# Fitting a minibinder to the strands of a CheX-like protein

An exposed β-strand poses a double chemical problem. Its backbone offers hydrogen bonds, but water already satisfies them, so a partner must both align with that backbone and complement the surrounding side chains. The site on this target, a chemotaxis phosphatase CheX-like domain-containing protein from Geothermobacter hydrogeniphilus, combined strands and loops bearing greasy, polar and charged groups.

Target sequence: MMPLRVVEDNRSRTMIDNALQVSRPGFDDVSTVESYSGMLAEATTEVFATMVMMKVETLGLRSARPDRLIDSVSAVLGISGGLRGVLAVHCPEQVAREICGGMLGETPVEVDAEVKDTIGEMVNMIAGGLKTRLLQQQCEIELAVPSVIAGSCYEVNLLSRAERLLLPFETAAGTFLLEFKYAGKT

Starting 68-residue minibinder: MSIKLKIKFENGESLDVEVAGNNPYIEIKFPDKDGNRWKAEITTELIEESDGSDESKYKQTIVIKKLD

Folding the sequences together gives this model.
Amino acid sequence: MMPLRVVEDNRSRTMIDNALQVSRPGFDDVSTVESYSGMLAEATTEVFATMVMMKVETLGLRSARPDRLIDSVSAVLGISGGLRGVLAVHCPEQVAREICGGMLGETPVEVDAEVKDTIGEMVNMIAGGLKTRLLQQQCEIELAVPSVIAGSCYEVNLLSRAERLLLPFETAAGTFLLEFKYAGKT
Amino acid sequence: MSIKLKIKFENGESLDVEVAGNNPYIEIKFPDKDGNRWKAEITTELIEESDGSDESKYKQTIVIKKLD
Repeated sequence: MMPLRVVEDNRSRTMIDNALQVSRPGFDDVSTVESYSGMLAEATTEVFATMVMMKVETLGLRSARPDRLIDSVSAVLGISGGLRGVLAVHCPEQVAREICGGMLGETPVEVDAEVKDTIGEMVNMIAGGLKTRLLQQQCEIELAVPSVIAGSCYEVNLLSRAERLLLPFETAAGTFLLEFKYAGKT
Repeated sequence: MSIKLKIKFENGESLDVEVAGNNPYIEIKFPDKDGNRWKAEITTELIEESDGSDESKYKQTIVIKKLD
């Protein structure tokens, strides 16, 4: 039986080259990144298939994103419990409007309150899908209420000193980005 | 409970922010009409836990600083 205990002492110890206390077998960072990216891709695909009624395809993990967001809508949701993190979506305005059109049946001509609420609800549904999948991994999390940012030019920074997973998705309306930052395993 | 902040610049650029009460920290950087950079730091503190409803009481602080 694999204990859920995390190596809490790795940071207090100097870097021991072959200690592997940071990268234990069966619990290394690569396996964790692949697991989270898979869960998020599945959750996002399910939301799009059942609620947005749009095809969506992951473009694979990215190591970086532009700092500056132009004419965009971002929704951000805090995660606590067995995992501490933040889940965010970043949508260009056109993509956000078309997602809203998919969910509500009519595409708004501008980013209004309805579009912002829709993107907030979308990140909440994706986070719900992550929560369900993490529970199957014996990791119970709690979800915050989404926060929404919309603007013509801005940068959003979340949870500092955290591992980061960037997962772009392609739709017929364009590409949006899912950003997951997480810290701690206890 | 949430904070709503709407900033509209004379050049037509805008920034709308709605921050929900239990997000721990959000940092937003944005330009003004003259190209100066600004930072809004939004922090949230729990003041009172819910006593039978789904809503807790939070104190949200927005600090806006010019970045030079």

Every structure and outcome here reflects a computational prediction of the interface, not a laboratory measurement. Each design was made from the running best, initially the starting sequence, and compared with it.

## 1. V19L + I28G

V19L + I28G was predicted to weaken binding. Binder Ile28 had rested against target Ile149 and Tyr154, while binder Val19 only grazed target Ser147. The variant could not be placed reliably. Glycine probably left a hydrophobic gap, although the edits were not tested separately.

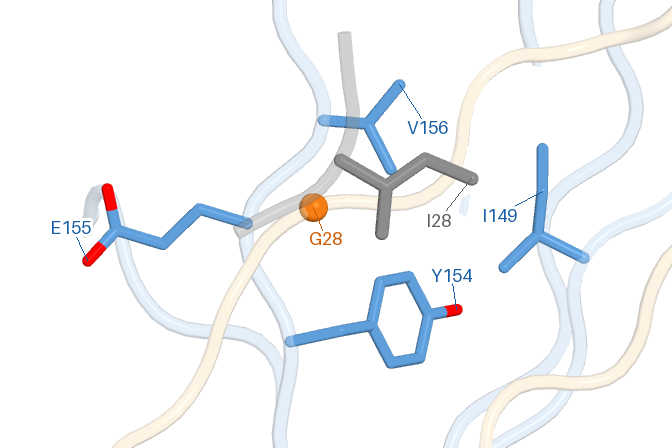
I28G overlaid on the earlier pose, with the old residue gray, the new one orange, and target Ile149, Tyr154, Glu155 and Val156 blue. The close-ups each come from a single predicted structure, whose polar contacts are dashed; the text counts only contacts that most of the models share.

## 2. N22F + I28E + R37A

With N22F + I28E + R37A, computed binding went down, and no dependable pose emerged. The edits put a charge at the binder's nonpolar position 28, removed its Arg37 salt bridge to target Glu155, and replaced its Asn22, which had hydrogen-bonded to the target Val145 backbone. Any of these could have contributed.

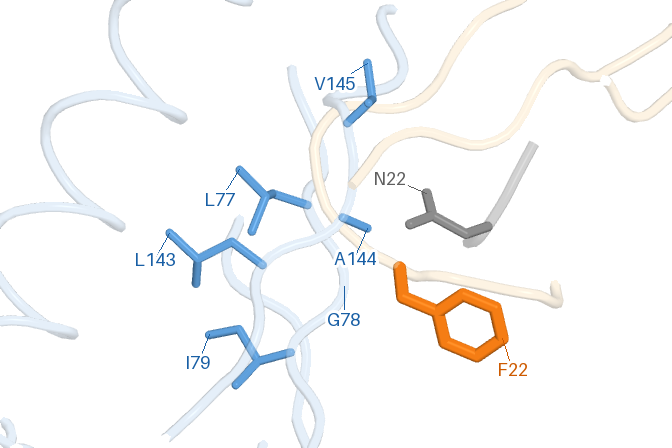
N22F overlaid on the earlier pose, near target Leu77, Gly78, Ala144 and Val145.

## 3. S14T + G21P

S14T + G21P increased predicted affinity and became the running best. Binder Thr14 kept the backbone pairing with target Ser152 but lost a further hydrogen bond to it. Binder position 21 made no lasting contact before or after. The contacts did not explain the gain, though threonine favors strands and proline may have stiffened the loop.

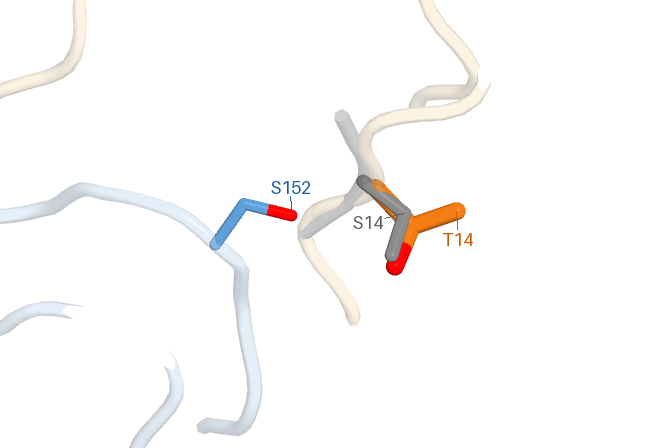
S14T beside target Ser152.

## 4. L15F + E18A + N22M + I26W

L15F + E18A + N22M + I26W was predicted to be very harmful. Binder Leu15 had leaned on target Tyr154, and binder Ile26 had brushed target Ser147, Val156 and Asn157. Larger aromatic side chains may have crowded these strand positions, but without a trustworthy pose the cause remained open.

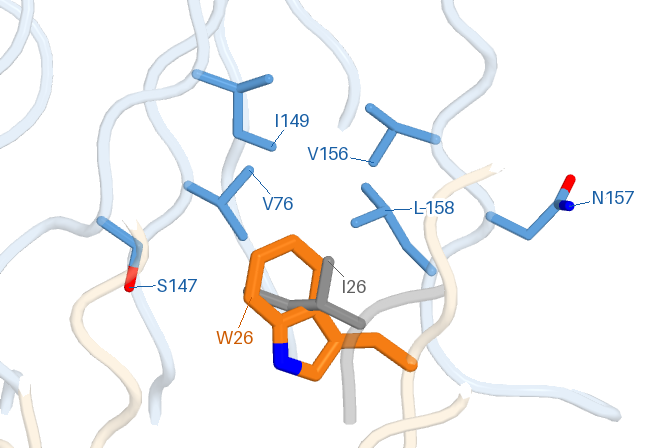
I26W among target Val76, Ser147, Ile149, Val156, Asn157 and Leu158.

## 5. N23S + F30Y + E55D

Computed binding fell sharply with N23S + F30Y + E55D. In the binder, Phe30 had lain against target Tyr154, Asn23 had only skimmed target Ser147, and Glu55 had no stable partner. The new arrangement was uncertain, and the old contacts did not explain so large a loss from such modest substitutions.

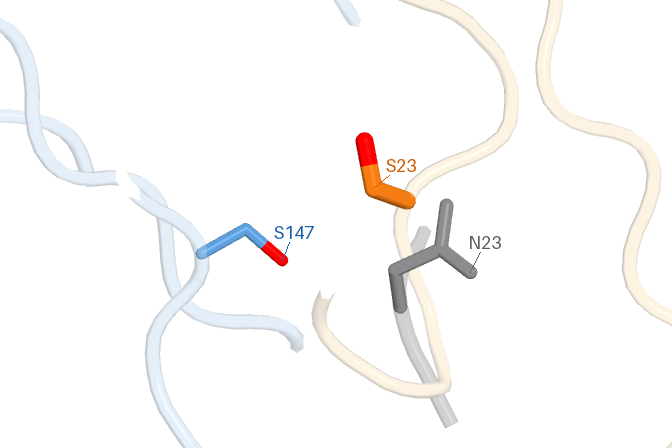
N23S overlaid on the earlier pose, beside target Ser147.

## 6. V19S + E27T

V19S + E27T was predicted to be harmless, but was not carried forward. Binder Thr27 lost glutamate's side-chain hydrogen bond and packing with target Asn157 while retaining the backbone pairing. Binder Ser19, like valine, scarcely reached target Ser147. This suggested that neither original side chain was essential.

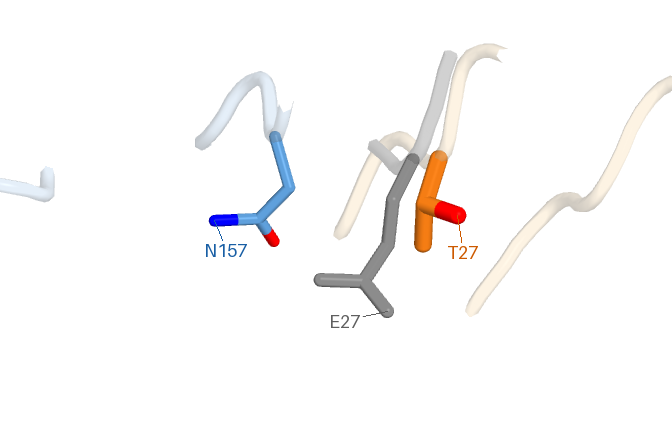
E27T beside target Asn157.

## 7. T14V + L15M + A20L + I28T

Predicted affinity decreased greatly with T14V + L15M + A20L + I28T, and the binder's placement became unreliable. Its Leu15, Ala20 and Ile28 had met target Tyr154, Val145 and Ile149, respectively. A smaller, more polar threonine plausibly covered target Ile149 poorly, though the other edits may have shared the blame.

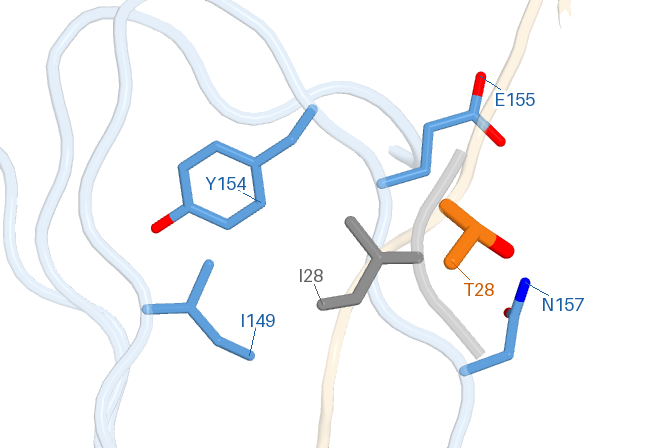
I28T overlaid on the earlier pose, near target Ile149, Tyr154, Glu155 and Asn157.

## 8. A20V + P24L

A20V + P24L was predicted to weaken binding severely, leaving no convincing pose. Binder Ala20 had sat against target Val145, and binder Pro24 against target Gly78 and Val86. Proline provides both a compact surface and a restrained backbone, so replacing it may have disturbed the loop's fit; valine's role was unresolved.

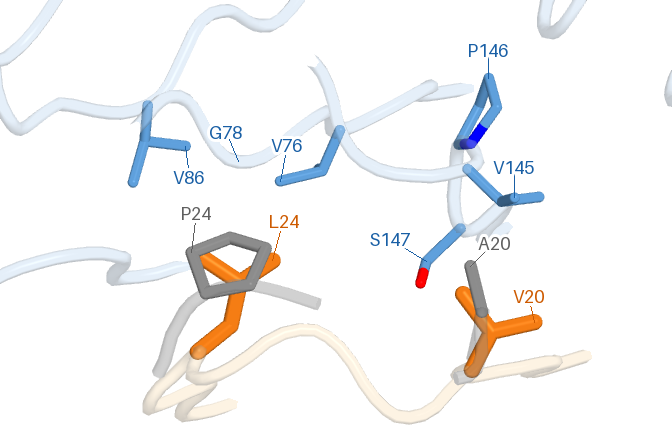
A20V + P24L near target Gly78, Val86, Val145 and Ser147.

## 9. E13L + D16N + A20F + N22D

E13L + D16N + A20F + N22D left computed binding about the same, so the running best stood. Binder Asn16 lost the salt bridge to target Lys116 but stayed paired with the target Ala150 backbone. The other edited positions kept their contacts, even bulky Phe20, while binder Pro24 slipped off target Gly78. These changes were apparently tolerated or offset one another.

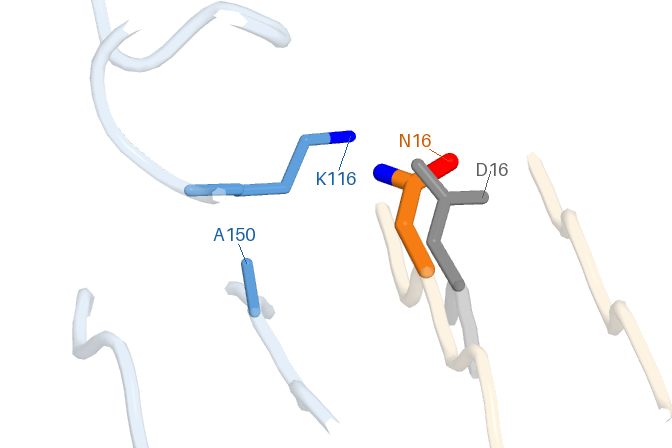
D16N near target Lys116 and Ala150.

## 10. N11W + N22Q + K29R + R37H

N11W + N22Q + K29R + R37H was predicted to be harmful. In the binder, Arg29 preserved lysine's contacts with target Glu155, Gln22 added packing against target Val145, and Trp11 found no steady partner. Binder His37 lost the salt bridge to target Glu155, and binder Pro24 again left target Gly78. Shorter, mostly neutral histidine replaces arginine poorly in an ion pair, but its effect was not isolated.

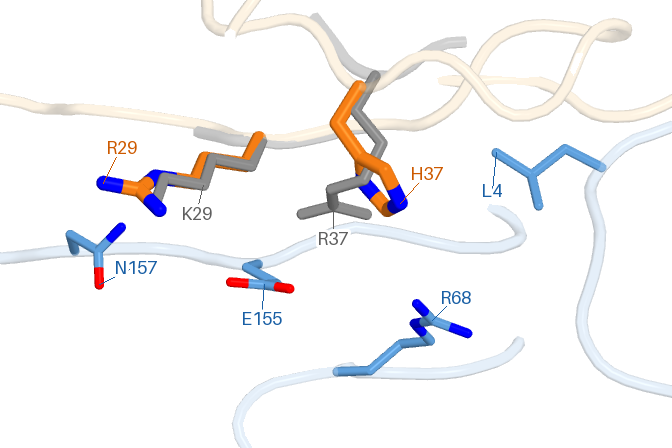
K29R + R37H near target Leu4, Arg68, Glu155 and Asn157.

## 11. E13D + V17K + E27M

After E13D + V17K + E27M, computed binding dropped steeply and the pose was unresolved. Binder Val17 had nestled against target Ile149, a nonpolar neighbor ill suited to lysine's charge. That seemed a likelier cause than losing binder Glu27's side-chain bond to target Asn157, which design 6 had tolerated.

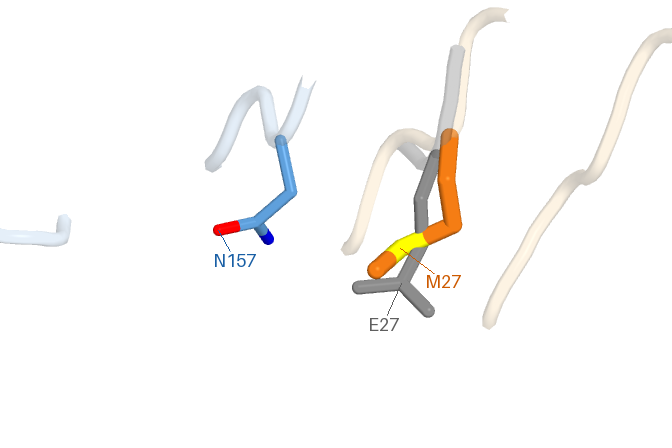
E27M beside target Asn157.

## 12. D16E + P31V + K33Y

D16E + P31V + K33Y decreased predicted affinity. Binder Glu16 retained its links to target Lys116 and Ala150, and binder Tyr33 made no lasting contact. Binder Val31 only grazed target Cys153, where proline had fitted closely, and the binder's Arg37 lost its bridge to target Glu155. This end of the interface may have loosened.

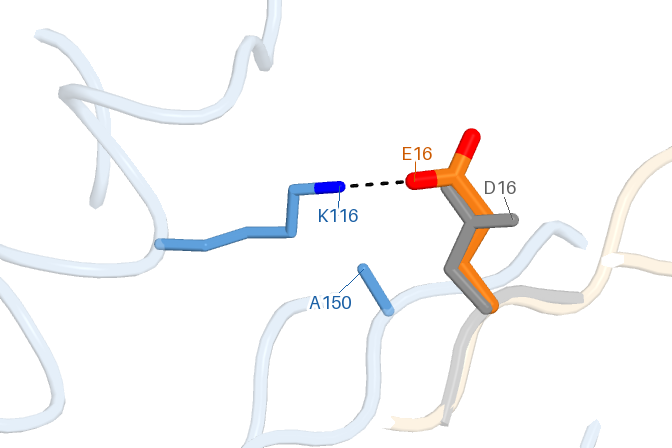
D16E near target Lys116 and Ala150.

## 13. T14S + V19I + A20E

T14S + V19I + A20E was predicted to weaken binding. Binder Ser14 regained a hydrogen bond to target Ser152, and binder positions 19 and 20 kept their contacts. Binder Pro24 parted from target Gly78, but that had also happened in design 9 without a net cost. The contacts offered no clear explanation.

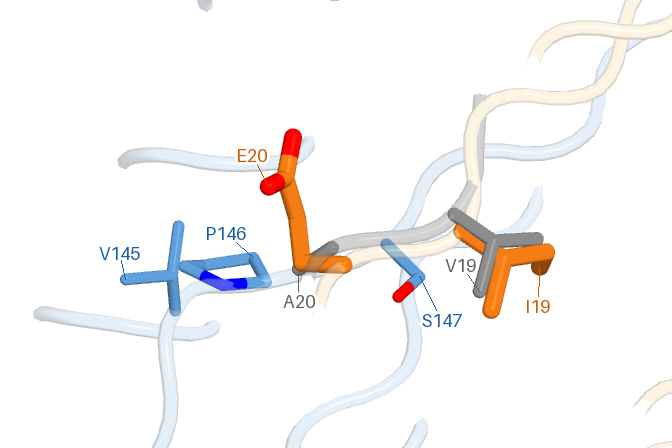
V19I + A20E near target Val145, Pro146 and Ser147.

## 14. N11Y + Y25V

Computed binding went down with N11Y + Y25V, and the complex could not be modelled with confidence. Binder Asn11 had lacked a steady partner, while binder Tyr25 had lightly touched target Asn157, Leu158 and Leu159. Such faint contacts explained little; altered loop shape was one possibility.

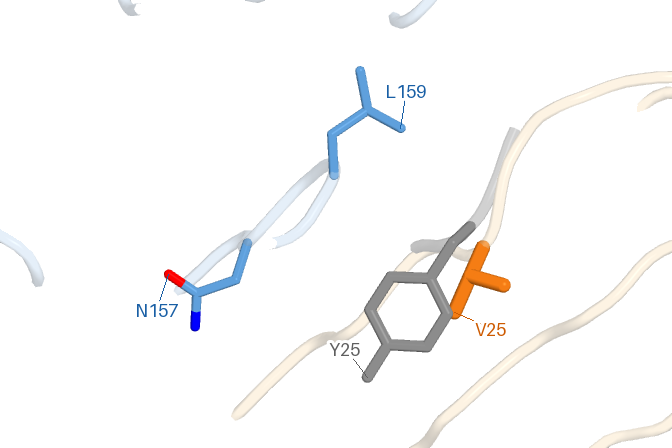
Y25V near target Asn157 and Leu159.

## 15. N23S + F30Y + A40I + S53K

N23S + F30Y + A40I + S53K was predicted to strengthen binding and became the running best. Binder Ser23 hydrogen-bonded to target Ser147, and the ring at binder position 30 moved from target Tyr154 to Cys153. Binder Ile26 gained packing with target Val76 and Leu158, as did binder Pro31 with target Arg68. Meanwhile, binder Thr14, Val17 and Arg37 lost their respective links to target Ser152, Ile149 and Glu155.

Design 5 had also contained N23S + F30Y. The difference therefore lay in adding A40I + S53K or omitting E55D, presumably acting indirectly, since none of those positions steadily touched the target.

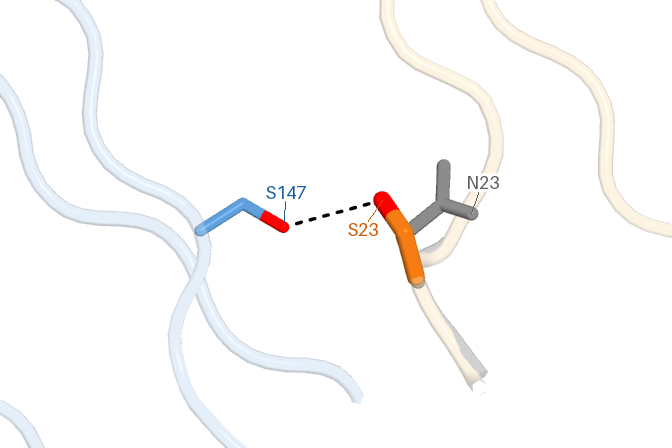
N23S beside target Ser147.

## 16. T44S + S56D + Q60R

Predicted affinity increased with T44S + S56D + Q60R, and these edits were carried forward. None of the positions held a target contact before or after, but the pose shifted. Binder Glu13 gained a hydrogen bond to target Ser152, while binder Glu18 formed a salt bridge with target Lys116 and settled against target Val148. The benefit probably came through this repositioning.

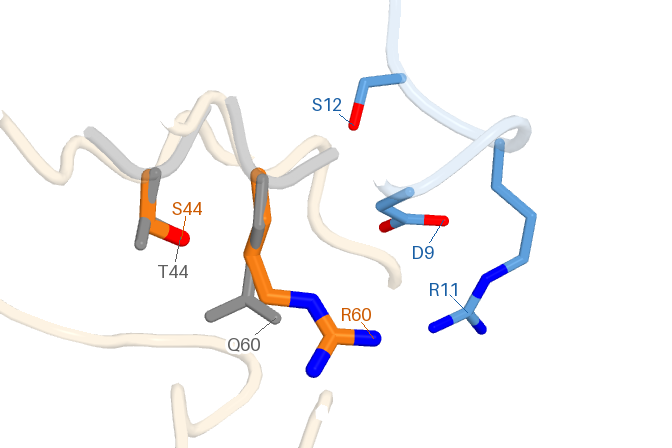
T44S + Q60R with the old binder overlaid on the new pose, showing target Asp9, Arg11 and Ser12.

## 17. I3V + L15V

I3V + L15V was predicted to be strongly harmful. Binder Val15 lost leucine's packing against target Tyr154 and merely brushed target Ile149, Ala150 and Gly151. The pose moved, breaking the bridge from binder Glu18 to target Lys116. Valine probably lacked leucine's reach and shape, although binder position 3, without steady target contact, could have affected the fold.

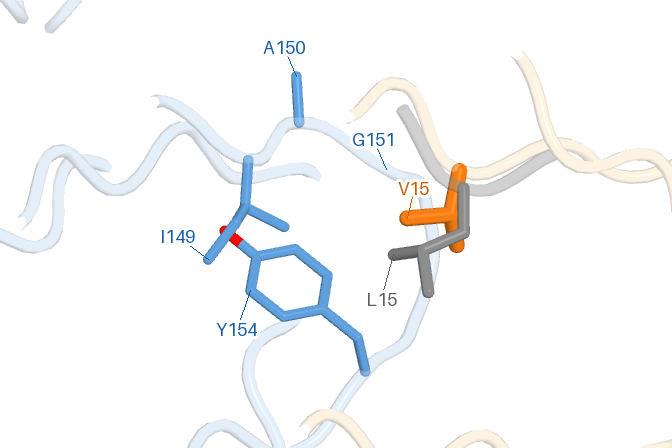
L15V near target Ile149, Ala150, Gly151 and Tyr154.

## 18. I3L + Y30F + G52D

With I3L + Y30F + G52D, computed binding went up, giving a new running best. Binder Phe30 returned from target Cys153 to Tyr154, and binder Glu13 added packing against target Ser152. The gain came despite binder Lys6 approaching the like-charged target Lys116 and binder Glu18 losing its packing with target Val148. Restored aromatic contact may have helped, but indirect effects of I3L + G52D could not be excluded.

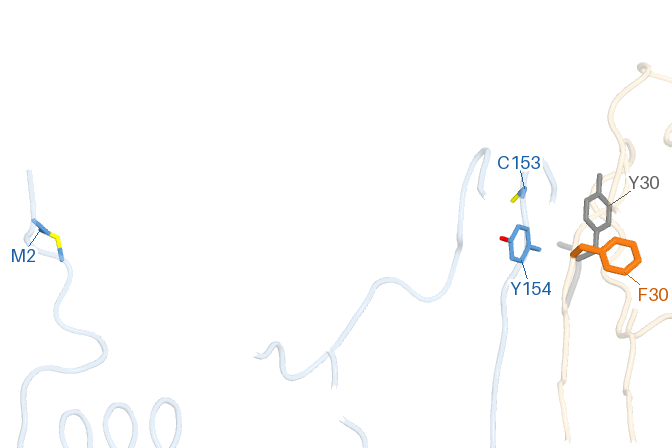
Y30F near target Met2, Cys153 and Tyr154.

## What this target wants from a binder

Design 18 was the overall best, with a confidently modelled interface and predicted binding far stronger than at the start. It carried I3L + S14T + G21P + N23S + A40I + T44S + G52D + S53K + S56D + Q60R.

Final sequence: MSLKLKIKFENGETLDVEVAPNSPYIEIKFPDKDGNRWKIEITSELIEESDDKDEDKYKRTIVIKKLD

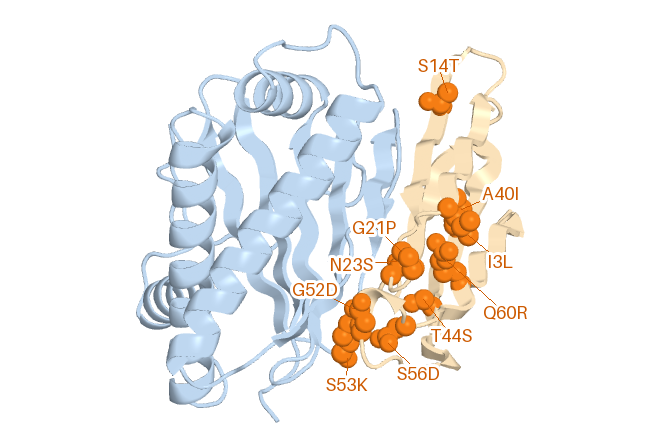
The final complex, with the target pale blue, the binder pale orange, and side chains that differ from the start as orange spheres.

The predictions favored backbone pairing from binder positions 16, 18, 27 and 29 to target Ala150, Val148, Asn157 and Glu155, respectively. Around that framework they favored well-fitted nonpolar side chains: binder Leu15, Ile28 and Phe30 against target Tyr154, with Ile28 also covering target Ile149, and binder Ile26 against target Val76 and Leu158. Compact prolines suited binder position 24, against target Leu77, Gly78 and Val86, and position 31, against target Cys153.

The favored polar contacts joined binder Ser23 to target Ser147, binder Glu13 to target Ser152, and the binder's acidic Asp16 and Glu18 to target Lys116. The charges at binder positions 16 and 27 nevertheless appeared dispensable.

The predictions disfavored designs that made binder position 28 small or polar, charged position 17, reshaped Leu15, or replaced Pro24 or Pro31, although each such edit came with others. Most retained edits had no steady target contact, suggesting that the favored route was to preserve the hydrophobic face while adjusting the scaffold behind it.